The target is an HTH araC/xylS-type domain-containing protein from Streptomyces.

Target sequence: MARPGGQSQFSARLTAKRADDSAVRRVMDAVTGDPAADHDLGSLARSAGLSTRHLGRLFRSRLGMTPGQYVEAVRTEAAQVLLEGSGHSIEEVARLAGFGSSETLRRVFQHRLGIAPTTYRARFRSTVTAPSPS

Starting nanobody, numbered sequentially along the chain: QVKLEESGGGLVQAGGSLRLSCAASGRTSIIFAMGWFRQTPGKERELVAAINVLLGAKHYADSVKGRFTISRDNAKSTVYLQMNSLKPEDTAVYYCAARDNGVDYDYWGPGTQVTVSS

Computed backbone of the complex, before any changes:
């Protein structure tokens, strides 16, 4: 059979799609599993078995954002959790969430959430005093 | 893009229990958090419980702490609200909601009625 677009092309496209979805999931899991780790684009691409260009394309098509934007978004979520449930200083929150400094955390919070981290804590801090044992 | 469907609402006597379910479909990879809101007539929707689906952290309104539990399916974009020790003041339409990496919950289900009788 010499026709273009046959069954073998269809099967290869499905296999490639599954591999791409798994690679995106692996990167997302690596970032959510340890938001503060060093997640530069090269490291994420290597862990996924992809070029940086391919990883970037997949993240845009699947998530509508770059891998770096994803890392920042996950770190923002981690900081929100710490602000809601702990008494850590803003500097400690920034370090624990992977922002490196309170100035970076503050800038990202203003850009993504429109409020300062201290304001976020004041509005959303949990009043429950029985944290999870973990 | 993201579709949410609630189930499990109904009529229950005070002191009883219900479990609400919310299944997400579509572009679920963009979901960062899911939660339950409730609304009584004439009032704004209020957050009841939320789960950060990326990080697993849970948040509850003070009025439901100790009585309600939010959880999610390990492998699915489905969240549950276990509602125990129900009171008449828990009567409301319960909405499942989801958000992406922004602040606002932009994806909403159609809602399910929970009615707690005396």
């Amino acid at each position: 059979m010499a026709r273009p677009g046959g069954q073998s092309q269809f099967s290869a496209r499905l296999t490639a799609k599954r591999a791409d979805d798994s690679a995106v999931r692996r990167v997302m899991d690596a970032v959510t599993g340890d938001p503060a780790a060093d997640h530069d684009l090269g490291s994420l691409a290597r862990s996924a078995g992809l070029s940086t260009r391919h990883l970037g394309r997949l993240f845009r098509s699947r998530l509508g954002m770059t891998p770096g934007q994803y890392v920042e978004a996950v770190r923002t979520e981690a900081a929100q959790v710490l602000l809601e449930g702990s008494g850590h200083s803003i500097e400690e929150v920034a370090r624990l969430a992977g922002f490196g400094s309170s100035e970076t955390l503050r800038r990202v919070f203003q850009h993504r959430l429109g409020i300062a981290p201290t304001t976020y804590r004041a509005r959303f801090r949990s009043t429950v005093t029985a944290p999870s044992p973990s | 893009q993201v579709k949410l469907e609630e189930s499990g609402g109904g009529l229950v006597q005070a002191g009883g229990s219900l479990r609400l379910s919310c299944a997400a479909s579509g572009r679920t990879s963009i979901i960062f958090a899911m939660g339950w809101f409730r609304q009584t007539p004439g009032k704004e929707r209020e957050l009841v419980a939320a789960i950060n689906v990326l990080l697993g952290a849970k948040h509850y309104a003070d009025s439901v702490k100790g009585r309600f539990t939010i959880s999610r399916d390990n492998a699915k974009s489905t969240v549950y609200l276990q509602m125990n020790s129900l009171k008449p003041e828990d009567t409301a339409v319960y909405y499942c909601a989801a958000r992406d990496n922004g602040v606002d919950y932009d994806y909403w289900g159609p809602g399910t009625q929970v009615t707690v009788s005396s």

All structures and binding effects here are computed predictions, not experimental measurements.

What happens with tryptophan in place of the nanobody's Arg27, a CDR1 residue that hydrogen-bonds to the backbone of target Arg62?

Prediction: The mutant comes out ahead and becomes the parent sequence. Trp27 keeps the hydrogen bond and also lies against target Arg62, Leu63 and Gly64. Its broad ring probably helps by covering more surface, and it removes a positive charge near Arg62.

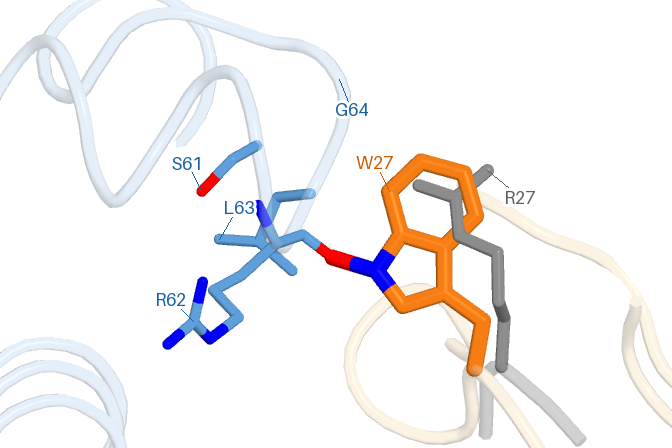
Tryptophan in place of Arg27 beside target Ser61 to Gly64, with the old side chain gray, the new one orange and target residues blue. Here and below, any dashes link polar atoms that lie close in one sampled model; the text counts only contacts that most of the models share.

In CDR2, Leu55 rests on target Glu77 and Ala78, while Arg99 in CDR3 forms a salt bridge with Glu77. What about tyrosine in place of Leu55 and histidine in place of Arg99?

Prediction: This mutant is far less likely to bind, by the model, which finds no dependable pose. Histidine is short and mostly neutral, so the salt bridge is probably lost, but the bulky tyrosine could also be responsible.

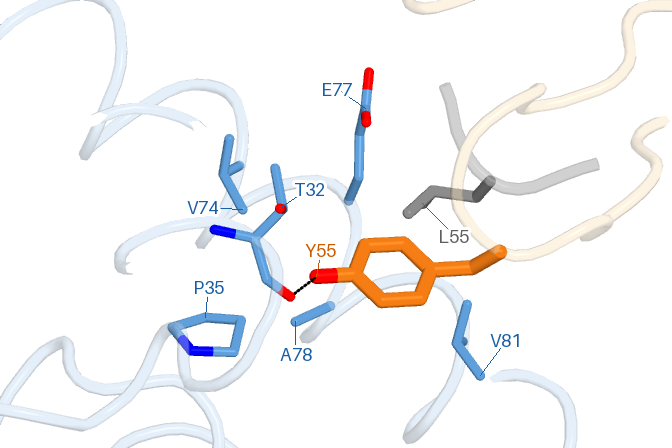
Tyrosine in place of Leu55, near target Thr32, Glu77 and Ala78.

Leu54 in CDR2 only grazes target Thr32, Tyr70 and Val74. How does glycine fare in its place?

Prediction: It falls far behind, with no reliable placement on the target. Such light contacts hardly explain the loss; glycine may loosen the loop.

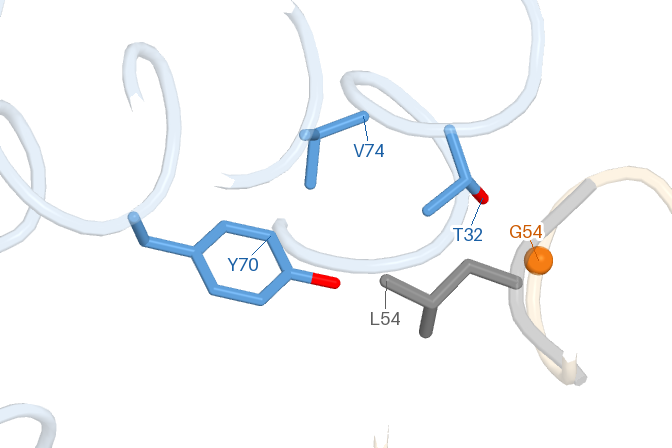
Glycine in place of Leu54, overlaid on the parent's pose near target Thr32, Tyr70 and Val74.

In CDR1, Ser29 hydrogen-bonds to the backbone of target Arg62, and Phe32 sits against target Met65, Tyr70, Ala73 and Glu77. What follows from tyrosine in place of both?

Prediction: Binding becomes much less likely, by the model, and the pose is uncertain. A ring may crowd position 29, or the added hydroxyl at 32 may suit its largely nonpolar surroundings poorly.

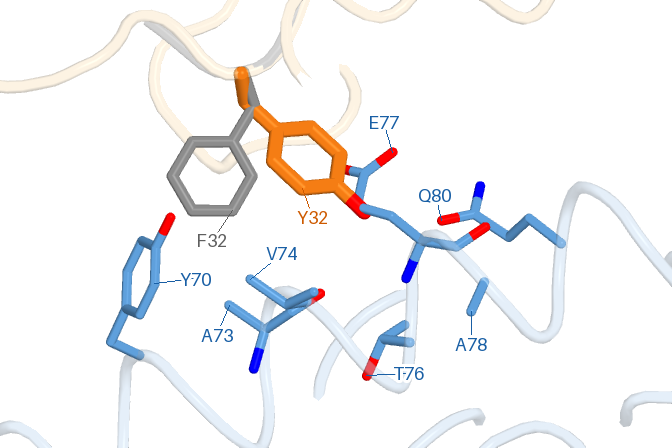
Tyrosine in place of Phe32, overlaid on the parent's pose near target Tyr70, Ala73 and Glu77.

What about leucine in place of Phe32, the ring beside target Tyr70, with methionine in place of Arg99, the partner of target Glu77?

Prediction: The pair comes out far behind, without a convincing pose. An aromatic surface and a positive charge disappear together, and either could matter.

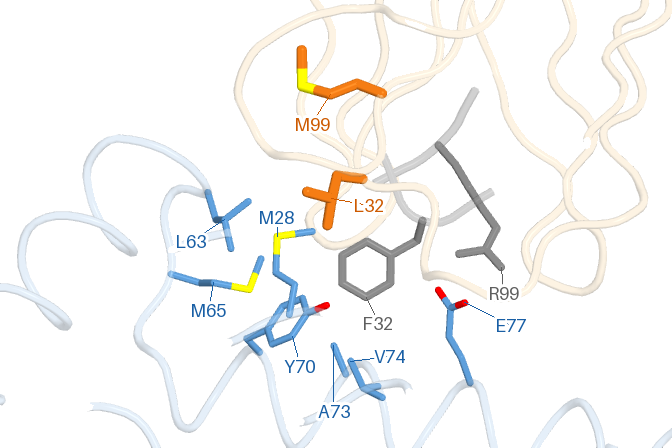
Leucine in place of Phe32 and methionine in place of Arg99, near target Met65, Tyr70, Ala73 and Glu77.

Suppose methionine stands in place of Leu54, which brushes target Val74, and isoleucine in place of the salt-bridging Arg99. What then?

Prediction: The mutant is far less likely to bind, and the model settles on no pose. Isoleucine cannot pair with target Glu77, a plausible cause, though methionine may contribute.

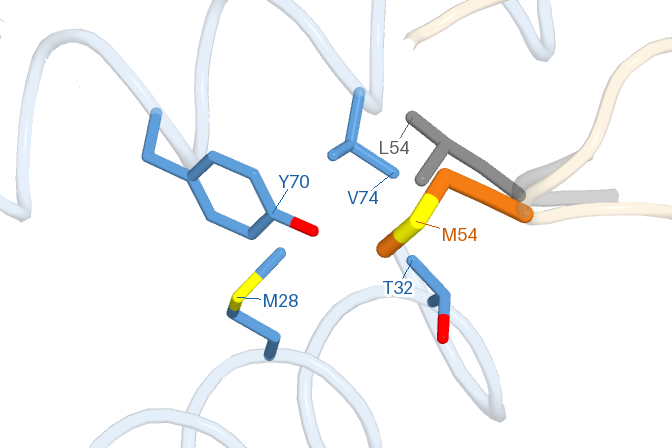
Methionine in place of Leu54, overlaid on the parent's pose near target Met28, Thr32, Tyr70 and Val74.

At the same two sites, how do isoleucine in place of Leu54 and threonine in place of Arg99 compare?

Prediction: They trail the parent sequence by a wide margin, with no trustworthy pose. Threonine is polar but short and uncharged, so it probably cannot serve target Glu77 as arginine does. Isoleucine's own effect is unknown.

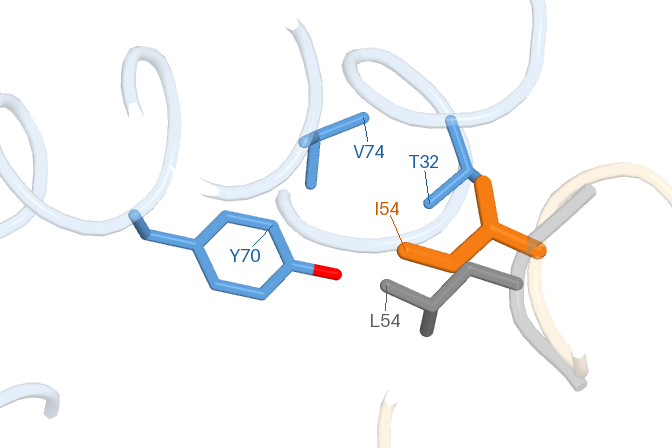
Isoleucine in place of Leu54, overlaid on the parent's pose near target Thr32, Tyr70 and Val74.

Ile30 in CDR1 leans on target Leu63. What does aspartate do in its place?

Prediction: This replacement comes out far behind and leaves the pose unresolved. Pressing a charge against leucine likely costs hydration while giving up a hydrophobic contact.

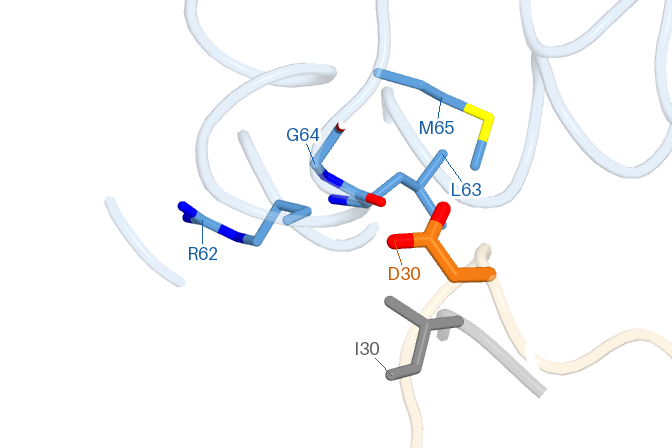
Aspartate in place of Ile30, overlaid on the parent's pose near target Arg62 to Met65.

Phe32 lies against target Tyr70 and Ala73, and Leu54 just reaches Tyr70. What about tryptophan in place of Phe32 and phenylalanine in place of Leu54?

Prediction: By the model, binding is far less likely and no pose is dependable. Both side chains grow near the same target tyrosine, so crowding is a possible explanation.

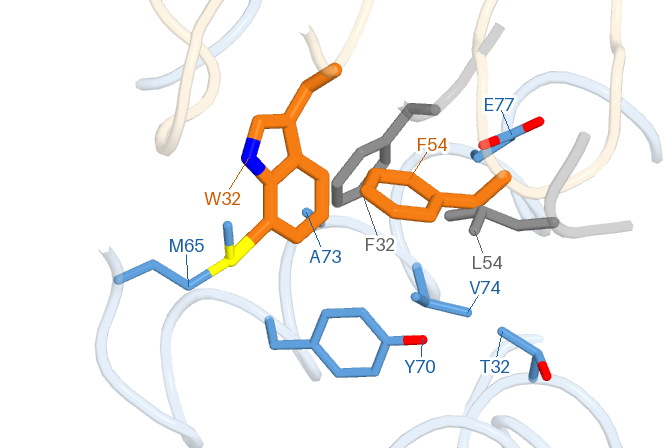
Tryptophan in place of Phe32 and phenylalanine in place of Leu54, near target Thr32, Tyr70, Ala73 and Val74.

How does lysine fare in place of Leu55, which covers target Glu77 and Ala78?

Prediction: It lands far behind, with no clear binding position. Despite the nearby glutamate, the site seems to favor leucine's compact, nonpolar shape over a long, charged chain.

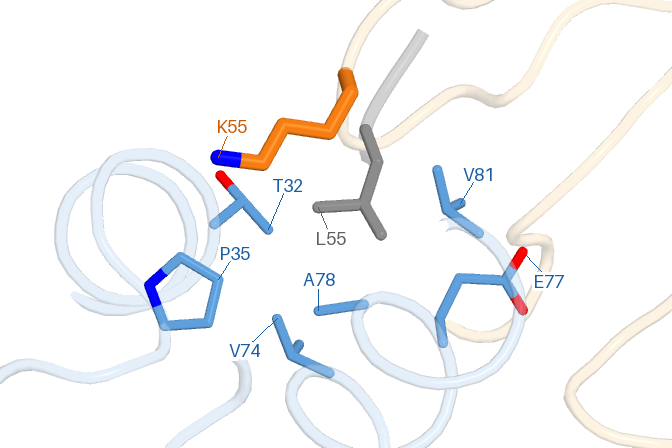
Lysine in place of Leu55, near target Thr32, Glu77 and Ala78.

What is the effect of glycine in place of Ser29, the hydrogen-bond partner of target Arg62's backbone?

Prediction: The mutant comes out behind. The pose shifts, Gly29 makes only glancing contact with target Met28 and Leu63, and the nanobody's Trp27 leaves target Gly64. The lost hydrogen bond may have helped hold CDR1 in position.

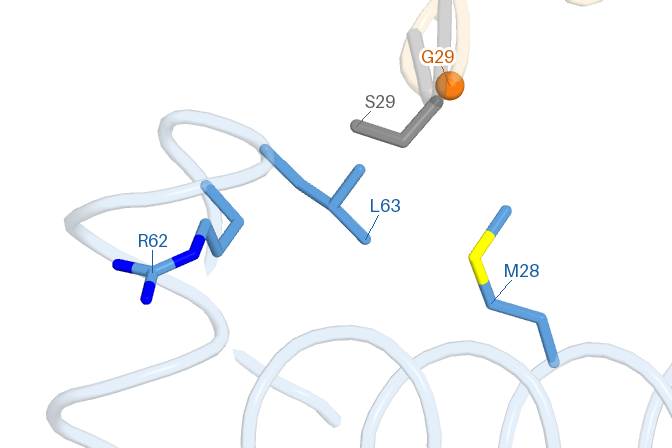
Glycine in place of Ser29, near target Met28, Arg62 and Leu63.

And glycine in place of Leu55, the residue resting on target Glu77 and Ala78?

Prediction: This mutant is much less likely to bind, by the model, and lacks a reliable pose. Taken with the lysine result, this suggests that leucine's hydrophobic packing matters here.

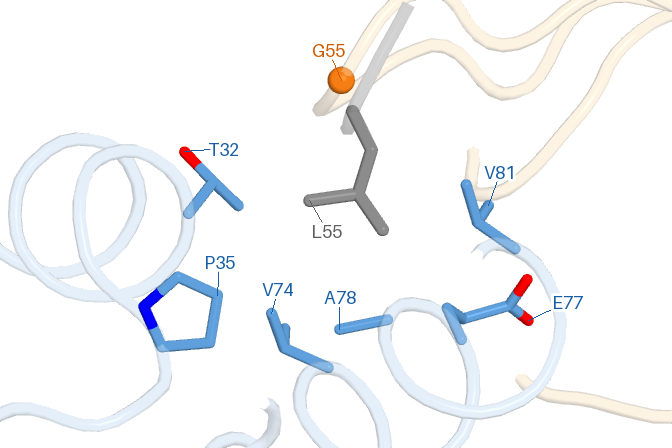
Glycine in place of Leu55, overlaid on the parent's pose near target Thr32, Glu77 and Ala78.

Ile30 touches target Leu63, whereas Asp100 in CDR3 has no persistent target contact. What about glycine in place of Ile30 and glutamate in place of Asp100?

Prediction: Together they fall far behind, and the pose is uncertain. Losing the packing on Leu63 would fit the aspartate result at position 30, although Glu100 could play a part.

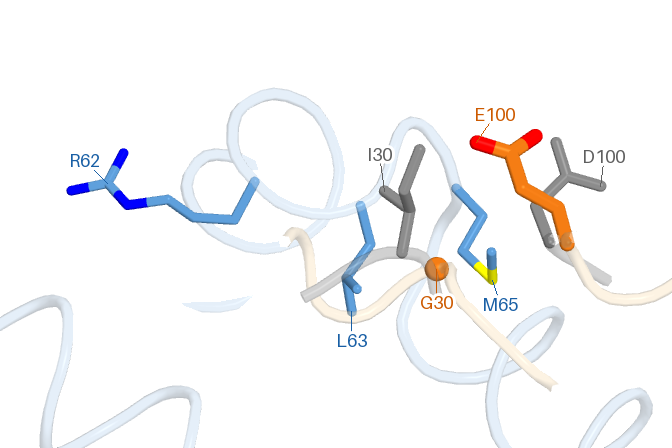
Glycine in place of Ile30, overlaid on the parent's pose near target Arg62, Leu63 and Met65.

Val103 in CDR3 meets target Leu113, much as Ile30 meets target Leu63. What happens with arginine in place of both Ile30 and Val103?

Prediction: The model makes binding far less likely and cannot place the mutant convincingly. Both nonpolar contacts receive a charge, and nearby target Arg62 and Arg112 may add repulsion.

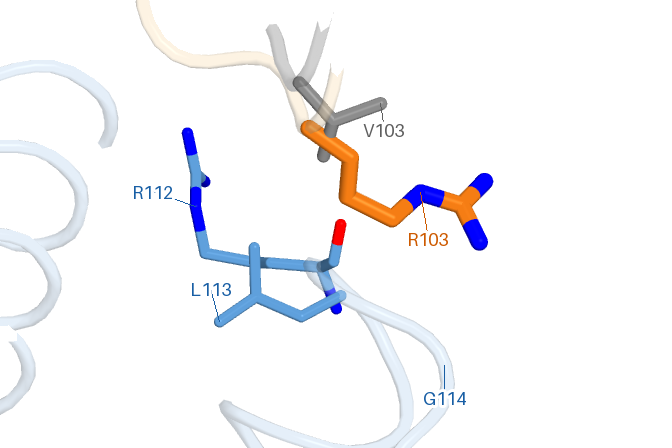
Arginine in place of Val103, near target Arg112, Leu113 and Gly114.

Phe32 and Arg99 both contact target Glu77, by packing and by a salt bridge respectively. How do arginine in place of Phe32 and lysine in place of Arg99 fare?

Prediction: The mutant ends up far behind, with no settled pose. Arg32 brings charge to a mostly nonpolar patch, while Lys99 keeps the charge but lacks arginine's reach and hydrogen-bonding geometry. Either could be the cause.

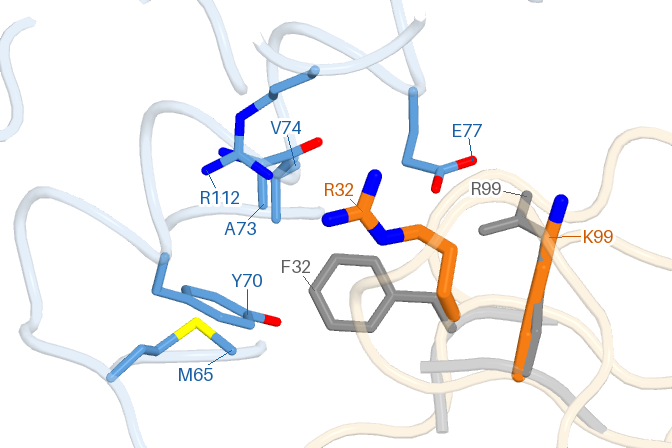
Arginine in place of Phe32 and lysine in place of Arg99, overlaid on the parent's pose near target Met65, Tyr70, Ala73 and Glu77.

In CDR3, Val103 touches target Leu113, and Asp104 makes no lasting contact. What about leucine in place of Val103 and asparagine in place of Asp104?

Prediction: This mutant is more likely to bind, by the model, and becomes the parent sequence. The pose shifts, and Leu103 reaches target Ile115, Tyr120 and Phe124 as well as Leu113. Asn104 still has no steady contact. The longer leucine plausibly fills this hydrophobic patch better, but removing the neighboring negative charge may also help.

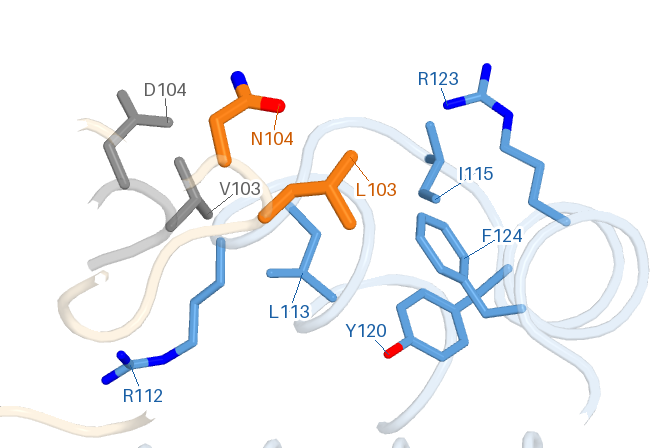
Leucine in place of Val103 and asparagine in place of Asp104, near target Leu113, Ile115, Tyr120 and Phe124.

Ile30 now rests on target Leu63 and Tyr70, and Asn52 in CDR2 hydrogen-bonds to target Glu77. What follows from leucine in place of Ile30 and histidine in place of Asn52?

Prediction: The pair comes out far behind the new parent sequence, without a dependable pose. Leucine's different branching may disturb the fit at position 30, but this mutant alone cannot show which replacement is responsible.

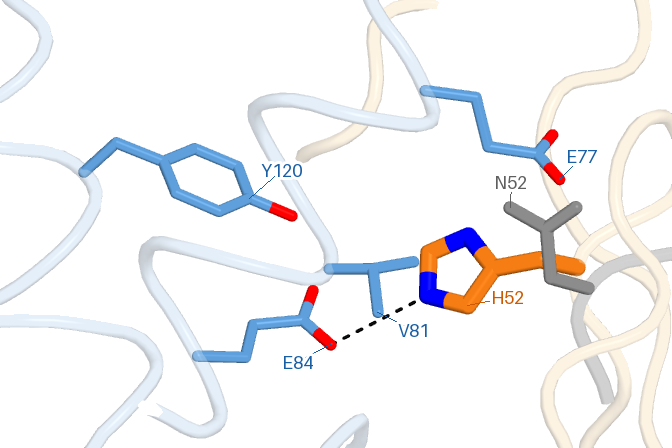
Histidine in place of Asn52, near target Glu77, Val81, Glu84 and Tyr120.

Thr28 in CDR1 has no steady target contact. What about tyrosine in place of Thr28, together with histidine in place of Asn52, the hydrogen-bond partner of target Glu77?

Prediction: The mutant comes out ahead, and both replacements are kept. In a shifted pose, His52 hydrogen-bonds to target Glu77 and Glu84 and lies against Val81 and Glu84. Its two ring nitrogens may suit the span between the glutamates. Tyr28 makes no lasting contact, though an indirect contribution is possible. Since histidine is accommodated here, Leu30 becomes the likelier cause of the previous loss.

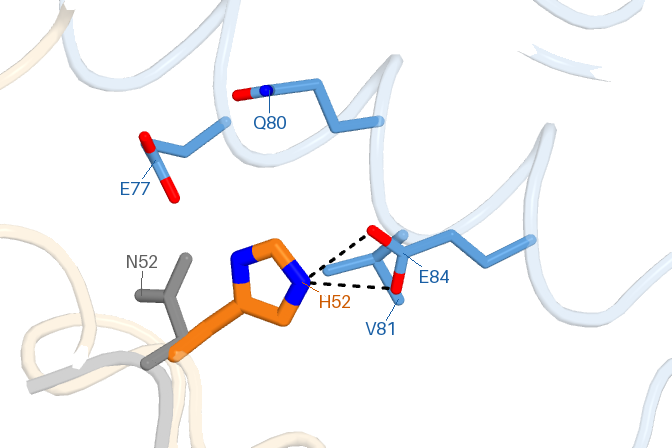
Histidine in place of Asn52, near target Glu77, Gln80, Val81 and Glu84.

This last mutant is the best overall, carrying Trp27, Tyr28, His52, Leu103 and Asn104. It comes out far ahead of the starting nanobody in the prediction, and its interface is modelled with confidence.

Final sequence: QVKLEESGGGLVQAGGSLRLSCAASGWYSIIFAMGWFRQTPGKERELVAAIHVLLGAKHYADSVKGRFTISRDNAKSTVYLQMNSLKPEDTAVYYCAARDNGLNYDYWGPGTQVTVSS

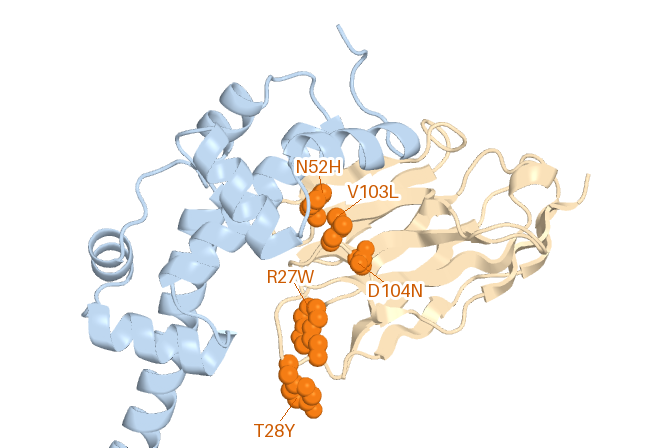
The final complex, with the target pale blue, the nanobody pale orange and side chains that differ from the start as orange spheres.

The predictions favor a binder centered on target Glu77, with arginine at binder position 99 for the salt bridge and histidine at 52 hydrogen-bonding to both Glu77 and target Glu84. Every mutant lacking Arg99 falls far behind, although each also carries another replacement.

Around this polar center, they favor well-fitted hydrophobic side chains: the binder's Ile30 on target Leu63 and Tyr70, Phe32 on Ala73 and Glu77, Leu55 on Thr32, Glu77 and Ala78, and Leu103 on Ile115 and Tyr120. The binder's Ala57, His59 and framework Leu47 add contacts with target Val81, Phe124 and Val128 respectively, but are untested. Trp27, Ser29 and Leu54 also look worth keeping, though none is among the main contacts of the final model.

The predictions argue against charges on the hydrophobic contacts, most directly at binder positions 30 and 55, and against glycine at 29, 54 or 55. Larger rings at 32, 54 or 55 also look risky, although that evidence comes only from paired replacements.